# An antibody Fv against a DUF134 protein from a Thermoproteota archaeon

The starting design is an antibody Fv that sits on a helical patch and the adjoining loop of a DUF134 domain-containing protein. Nothing here is measured in a lab: the structures and the effect of every change are computed predictions.

Target sequence: MRRCRRRGRPPFYFKYYSVDRSDEAIILYEHELEAMKLVHLDDRTIEEASLMMGLTKTTFWRILESGRKKVTKALVEGRPISIARRDGNQK

Starting design: VH: EVQLVESGGGLVQPGRSLTLSCGASGFTFSDYVMHWVRQAPGKGLEWVSGIDLDGDWTGYADSVKGRFIISRDNAKNSLYLHMRSLTAEDTALYYCAKIHVRDLFGRKAESYWGQGTLVTVSS VL: QSVLTQPPSVSAAPGQKVAISCSGSTSKKGDNYLSWYQQFPGTAPKLLLYDYDKRASGIPDRFSGSKSGTSATLGITGLQTGDEAVYFCSTMDFSLFQMLFGGGTKLTVL

Co-folded model of the target and the binder:
Amino acid sequence: MRRCRRRGRPPFYFKYYSVDRSDEAIILYEHELEAMKLVHLDDRTIEEASLMMGLTKTTFWRILESGRKKVTKALVEGRPISIARRDGNQK
Amino acid sequence: EVQLVESGGGLVQPGRSLTLSCGASGFTFSDYVMHWVRQAPGKGLEWVSGIDLDGDWTGYADSVKGRFIISRDNAKNSLYLHMRSLTAEDTALYYCAKIHVRDLFGRKAESYWGQGTLVTVSS
Amino acid sequence: QSVLTQPPSVSAAPGQKVAISCSGSTSKKGDNYLSWYQQFPGTAPKLLLYDYDKRASGIPDRFSGSKSGTSATLGITGLQTGDEAVYFCSTMDFSLFQMLFGGGTKLTVL
Repeated sequence: MRRCRRRGRPPFYFKYYSVDRSDEAIILYEHELEAMKLVHLDDRTIEEASLMMGLTKTTFWRILESGRKKVTKALVEGRPISIARRDGNQK
Repeated sequence: EVQLVESGGGLVQPGRSLTLSCGASGFTFSDYVMHWVRQAPGKGLEWVSGIDLDGDWTGYADSVKGRFIISRDNAKNSLYLHMRSLTAEDTALYYCAKIHVRDLFGRKAESYWGQGTLVTVSS
Repeated sequence: QSVLTQPPSVSAAPGQKVAISCSGSTSKKGDNYLSWYQQFPGTAPKLLLYDYDKRASGIPDRFSGSKSGTSATLGITGLQTGDEAVYFCSTMDFSLFQMLFGGGTKLTVL
């Protein structure tokens, strides 16, 4: 029953396999994943995506960059990705 | 407590200009998209304009494009609507509105509207 | 520019239920973040529902929402005379940076 909506649930787990990997997952927050989805899958501009997420463009860019780096790190290091909700703190 | 207080409405002749102001308090003004929404007497709601957090991107209803300019001053917690080339069709109660319809970053969905300021355009 | 279409009026007796429809679309498919507002005469609108079916703070569960295709529905059960108001649907076209309101539906409780 898993399409694109995951809310109020345990962190989701995407696997990237390697032969002898460290088991510590890289934590990707839901809002980082949403930023990447809006830009890379939905073809939104930075202006549109930041408006959709209620953020300044600078803050949106920082979140997007953090998400991109985390995914890249997981692939380079052969580590799994665990998706988590960030607590309600905006900073 | 969130407060939005509109001012600057009044009676004005067609073809003239008018600037509305909205003072905000009780929340971090710079964290929110802000809107102007108007309602003609006995009619429904018409969205007029919106402005992003930094003021860099603005939106307008087709009926006001090219005539109205929205702006904000985050240091003064203030939202503005400069209205030019007014016509009778612009007669309405103008609301300043904070509309946030998603649960994001600990911010719950909510809307707050001022009491409105009446603009009457009459020859 | 997109249009949100609502019936102009609906009515029902106290204690009964009604459904108010809203149909229309934005420039891009997929995610419209549709909301419902209640407005009493002489007052500003109040948020009832957002994201189709989520209740705003303090809204009782007799107010509910659903979506089907390009349509959304506001449901009200256990009608009270205090529910007489105009109900608006609303959405955001993020490609155009335009917010849209439906024409409003006047609810009469007989």

Residues are numbered sequentially along each chain. Heavy-chain V33 and W57 and light-chain F94 and F97 surround target L51. CDR-H2 lies along target G54 to T56, with heavy-chain D52 and D56 forming salt bridges to target K57. From CDR-H3, heavy-chain R102 pairs with target E34, while L104 and F105 cover target M53.

## CDR-L3 and CDR-H3

The first candidate is light-chain F97S, at a ring that rests on target L51. If the binder takes on this mutation, its engagement will likely be severely impaired. The model cannot place the complex reliably, probably because serine is too small and polar to cover the leucine.

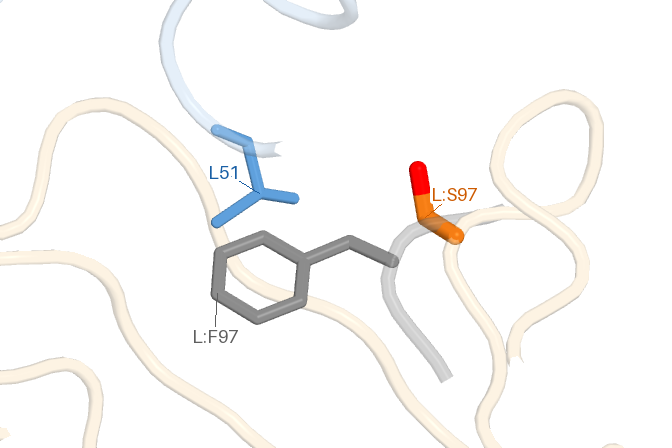
Light-chain F97S beside target L51, with the old side chain gray, the new one orange and the target blue. Here and below, any dashes link polar atoms that lie close in one sampled model; the description keeps to bonds found in a majority of the models.

Heavy-chain H100V+V101I changes residues with no steady target contact. According to the prediction, the pair makes the binder better at holding the target, and this becomes the parent sequence. The new residues only graze target M53 and M52, but the pose shifts: heavy-chain S30 and D31 gain hydrogen bonds to target T56, and heavy-chain D52 loses its salt bridge. Greasier side chains may suit the methionines, or simply reseat the loop.

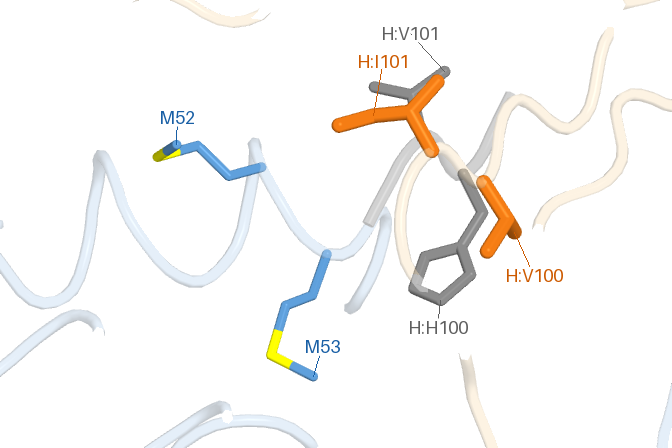
Heavy-chain H100V and V101I near target M52 and M53.

Next comes heavy-chain Y32D+F105N+R107D with light-chain F97Y. In the parent, Y32 touches target L55, F105 meets target H31, I63 and Q90, R107 bonds to the target backbone at G88 and Q90, and F97 covers target E47, E48 and L51. The predicted grip is loosened drastically, and no dependable pose emerges. Removing rings while reversing a charge may be too much at once.

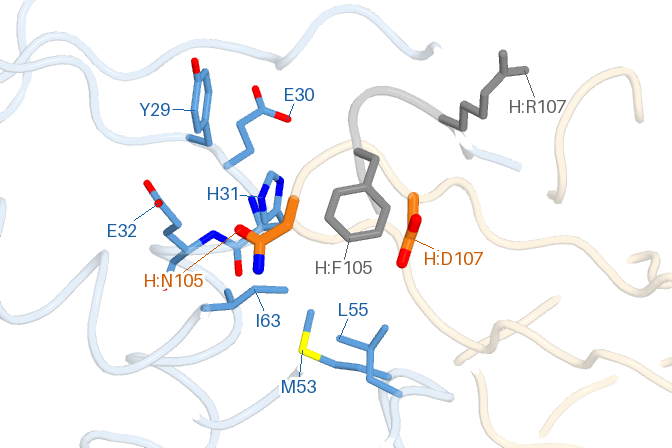
Heavy-chain F105N and R107D near target H31, M53, L55 and I63.

Heavy-chain V33T+D52N+D103S+F105E revisits F105. Of the others, V33 touches target L51 and G54, D52 touches target T56 and K57, and D103 brushes target H31 and R85. This candidate seems to bind more strongly in the model, and it becomes the parent sequence. The pose shifts again, giving up the new T56 hydrogen bonds and returning heavy-chain L53 to target G54 and L55. T33 and N52 skim target L51, S103 is free, and E105 lies lightly against target E30, H31, R86 and D87. Glutamate may suit this polar rim, but no mutation can be credited alone.

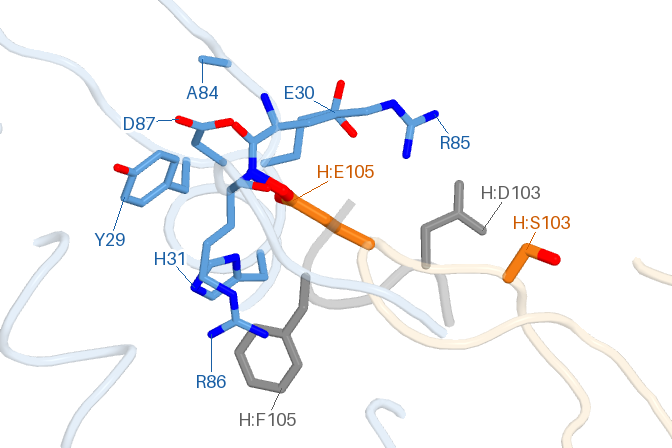
Heavy-chain F105E and D103S near target E30, H31 and R85 to D87.

Another candidate combines heavy-chain D54N+L104G+G106A with light-chain F94Y. D54 grazes target T56, L104 lies on target M53, G106 is free, and F94 covers target L51 and M52. Introducing these is expected to lower binding. Tyrosine keeps the phenylalanine's contacts and N54 still grazes T56, whereas glycine abandons M53, which is the likeliest cost.

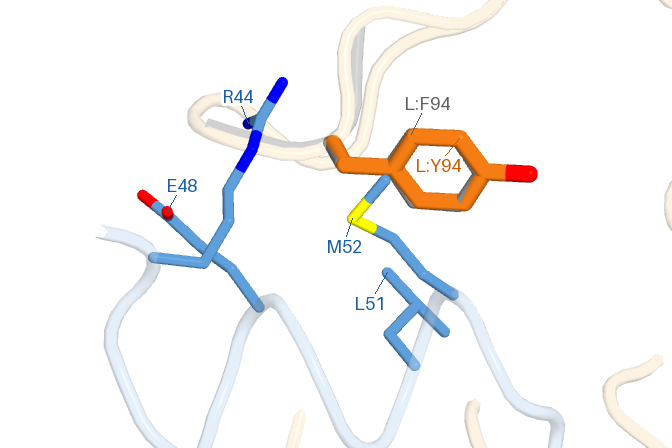
Light-chain F94Y beside target R44, E48, L51 and M52.

## CDR-H2 and the surrounding loops

In heavy-chain N52S+L53I+D54V+E105D, the best-seated residue replaced is L53, which spans target G54 to T56; the others make only the light contacts just described. Here, predicted binding gets much worse. D105 gains a salt bridge to target R86, but I53 misses target G54, S52 lets go, and heavy-chain R107 loses its hydrogen bond to the G54 backbone. The new ion pair apparently cannot make up for a poorer fit on the loop.

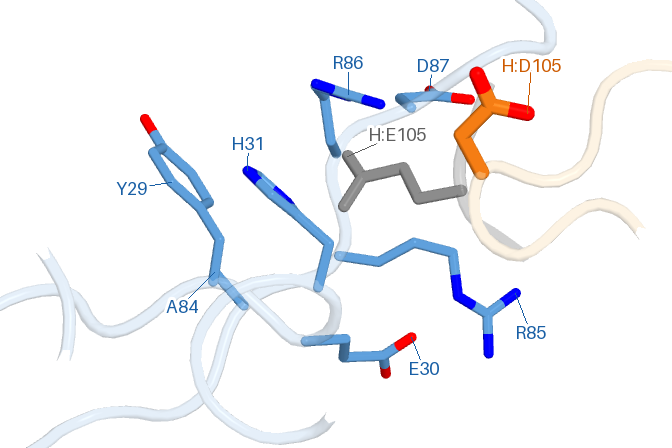
Heavy-chain E105D near target H31, R85 and R86.

Light-chain K29L replaces a lysine with no steady contact. With it, engagement will likely be impaired. The leucine touches nothing either, so the effect looks indirect. Heavy-chain D54 gains a salt bridge to target K57, but hydrogen bonds disappear between heavy-chain R107 and target G54, and between light-chain S95 and target R44.

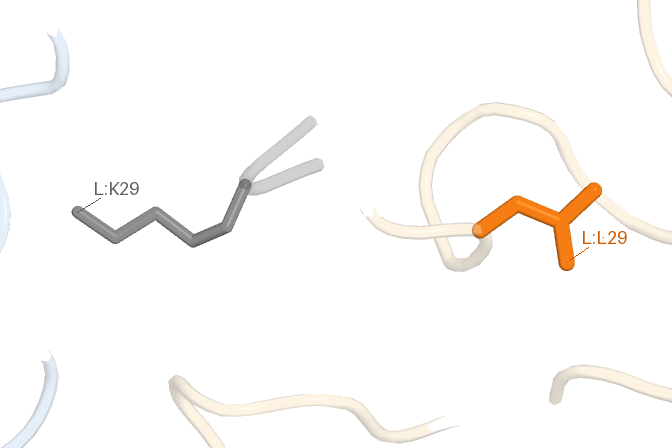
Light-chain K29L, with no target residue close enough to draw.

Heavy-chain D31A+L53P+I101F+S103G again replaces L53, along with D31, which grazes target G54, and residues that make no steady contact. The prediction makes this binder worse at holding the target. A31 and F101 touch it only faintly, proline keeps just target T56, and the heavy-chain R107 hydrogen bond goes. Less cover for the target loop is a plausible cause.

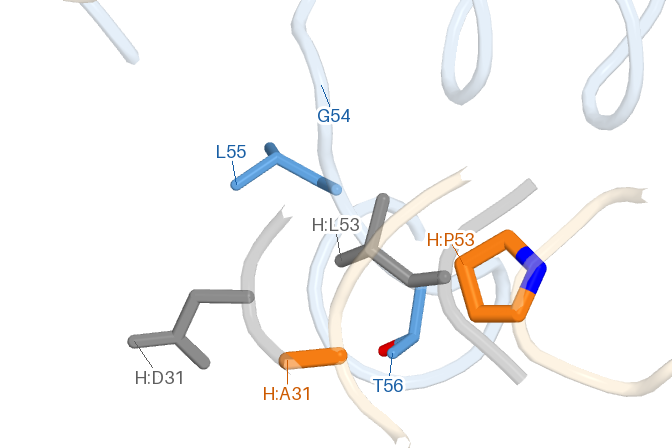
Heavy-chain L53P and D31A against target G54, L55 and T56.

The binder is next altered by heavy-chain N52Y+L53Y+E105I with light-chain F97Y, at positions facing target L51, the G54 loop and the rim around H31. Its computed grip is loosened greatly, leaving no trustworthy pose. Adjacent tyrosines may crowd CDR-H2, though the cause cannot be isolated.

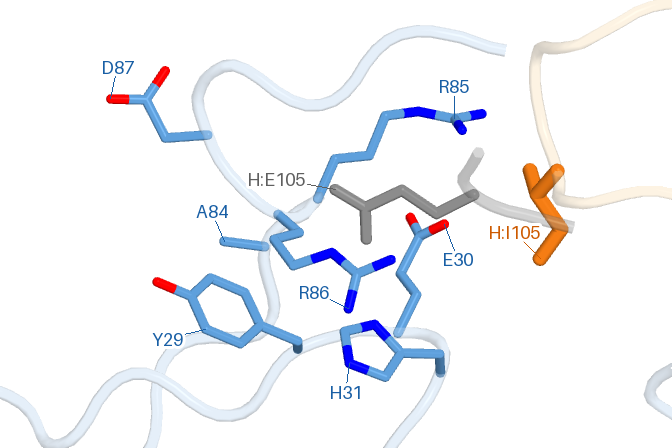
Heavy-chain E105I near target E30, H31 and R86.

Heavy-chain I99L changes a residue at the base of CDR-H3 with no steady contact. This candidate appears to bind more strongly in the model and becomes the parent sequence. L99 also stays off the target, yet heavy-chain D54 now packs on target T56 and bonds to the K57 backbone, even as heavy-chain D56 approaches the like-charged target E47. Subtle repacking within the antibody may be responsible.

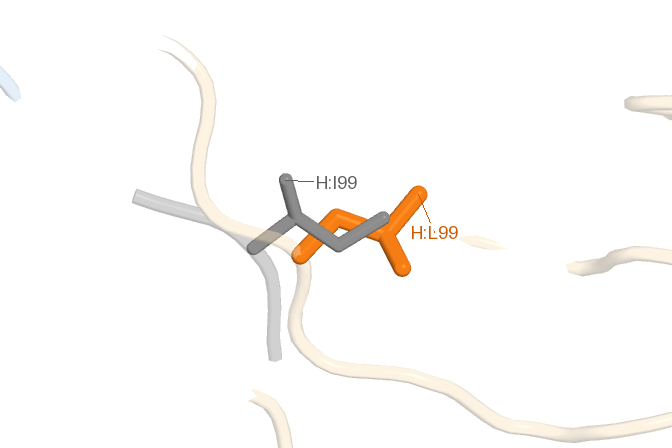
Heavy-chain I99L, with no target residue close enough to draw.

Then comes heavy-chain L53M+D56N+E105D with light-chain Y33E. L53 covers the target loop, D56 pairs with target K57, E105 now hydrogen-bonds to target H31 and the R86 backbone, and Y33 brushes target M52. Introducing this set is predicted to lower binding sharply. No reliable pose remains to inspect, but neutralizing D56 and putting a charge beside the methionine are both suspects.

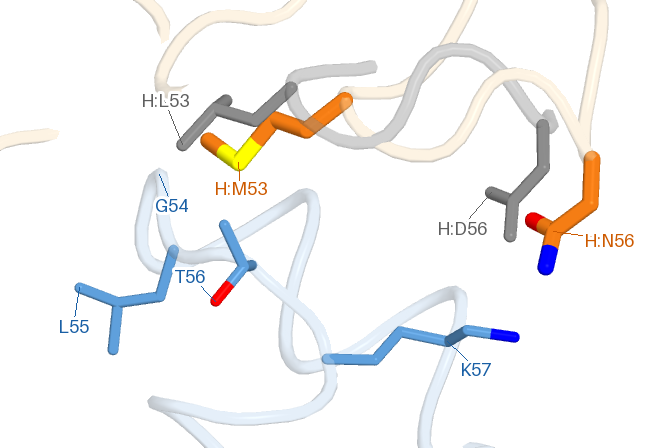
Heavy-chain L53M and D56N along target G54 to K57.

Heavy-chain L53N changes only the leucine lying on target G54, L55 and T56. When it comes to this mutation, modelled binding gets far worse. Asparagine retains T56 alone. It is close to leucine in size, so the loop probably wants a nonpolar surface here.

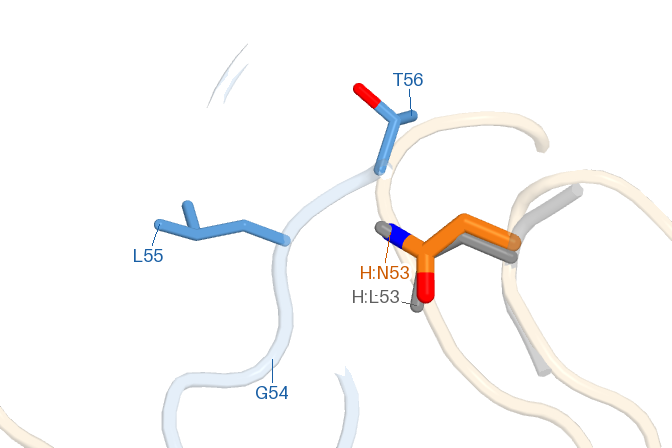
Heavy-chain L53N against target G54, L55 and T56.

## Around target L51, M52 and K57

One candidate joins heavy-chain D54Y+R102Y to light-chain Y33N+F94W. D54 and R102 form salt bridges with target K57 and E34 respectively, Y33 grazes target M52, and F94 covers target L51 and M52. If the binder takes these on, engagement will likely be badly impaired. In a shifted pose, W94 also reaches target E48 and Y102 hydrogen-bonds to target E34, but the original residues' salt bridges are gone. Extra aromatic packing seems a poor substitute for them.

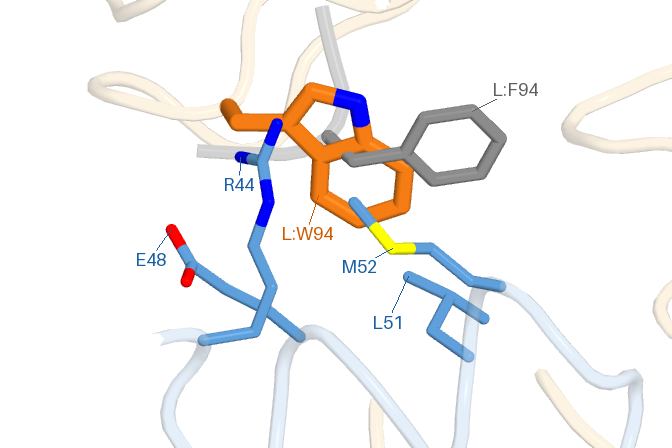
Light-chain F94W beside target R44, E48, L51 and M52.

Heavy-chain N52T+D56R alters a light contact with target L51 and K57, and the aspartate that pairs with K57 near target E47. According to the prediction, the binder becomes much worse at holding the target. T52 still skims L51, but R56 finds no partner, and neighbouring CDR-H2 contacts fall away. Repulsion from the lysine probably outweighs any attraction to E47.

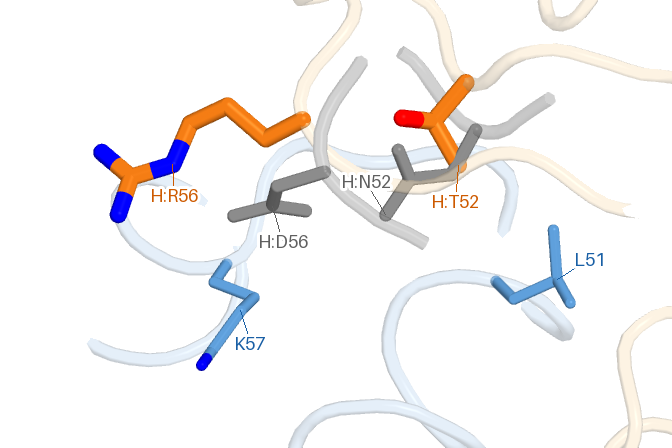
Heavy-chain D56R and N52T near target L51 and K57.

The binder is then altered by heavy-chain W57N with light-chain F94K. The tryptophan lies across target E47, E48 and L51, and the phenylalanine across L51 and M52. The expected grip is loosened severely, with no credible pose. Polar replacements presumably strip L51 of much of its aromatic cover.

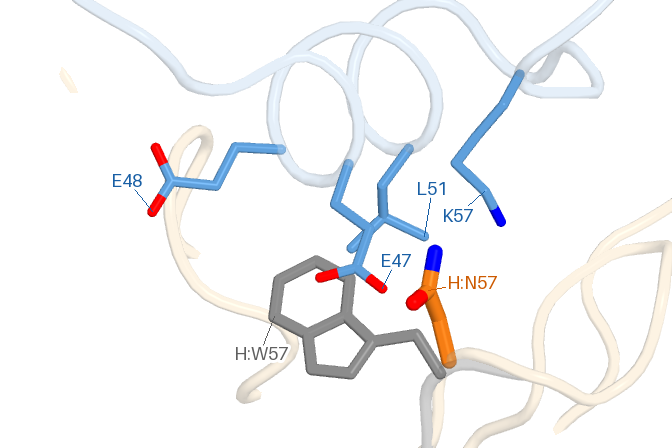
Heavy-chain W57N near target E47, E48, L51 and K57.

Heavy-chain D54S+D56E+E105P with light-chain F94Q changes the partners of target K57, the hydrogen bonds at target H31 and R86, and the ring over target L51 and M52. This candidate seems, by computation, to bind far less strongly than the parent. The model settles on no pose, and with so many anchors disturbed, blame cannot be assigned.

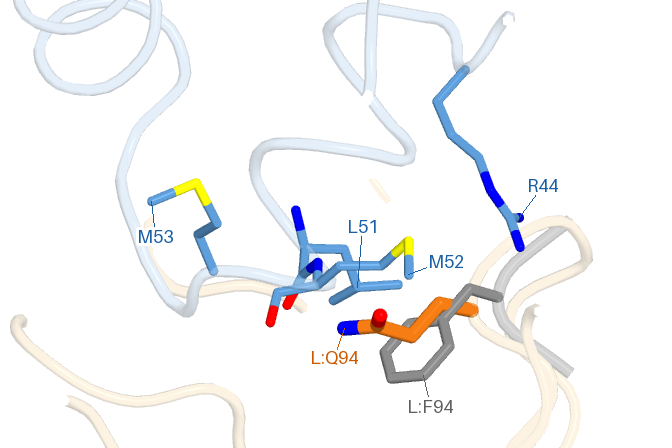
Light-chain F94Q near target R44, L51, M52 and M53.

Heavy-chain L53W+L104K replaces the leucines on the target's G54 loop and on its M53. Introducing the pair is predicted to lower binding steeply, and the pose becomes uncertain. Tryptophan may be too bulky for the loop, and lysine's charge is a poor match for methionine.

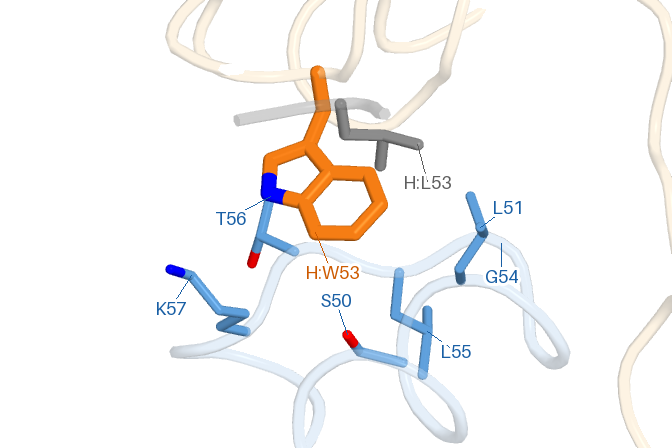
Heavy-chain L53W near target L51 and G54 to K57.

## What this target wants

The best design carries heavy-chain V33T+D52N+I99L+H100V+V101I+D103S+F105E and an unchanged light chain. It is predicted to bind far better than the start, with a confidently modelled interface.

Final design: VH: EVQLVESGGGLVQPGRSLTLSCGASGFTFSDYTMHWVRQAPGKGLEWVSGINLDGDWTGYADSVKGRFIISRDNAKNSLYLHMRSLTAEDTALYYCAKLVIRSLEGRKAESYWGQGTLVTVSS VL: QSVLTQPPSVSAAPGQKVAISCSGSTSKKGDNYLSWYQQFPGTAPKLLLYDYDKRASGIPDRFSGSKSGTSATLGITGLQTGDEAVYFCSTMDFSLFQMLFGGGTKLTVL

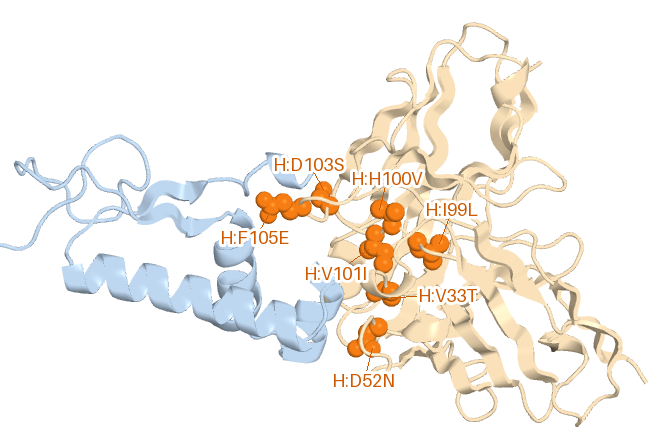
The final complex, with the target pale blue, the binder pale orange and the changed side chains as orange spheres.

The predictions favor a hydrophobic centre. Heavy-chain W57 and light-chain F94 and F97 put aromatic rings around target L51, heavy-chain L104 covers target M53, and heavy-chain L53 fits the G54 to T56 loop. Single mutations support F97 and L53; the evidence for the others comes from combinations.

Around that centre, they favor matched polar groups: heavy-chain D54 and D56 at target K57, heavy-chain R102 at target E34, and heavy-chain E105 at target H31 and R86. Hydrogen bonds from heavy-chain R107 to target G54 and from light-chain S95 to target R44 complete the rim. The gains come largely from candidates that change the base of CDR-H3 or the interface's edge, so residues with little contact deserve attention.

The predictions argue against small or polar residues in the centre, a positive charge facing target K57, and trading salt bridges for aromatic bulk.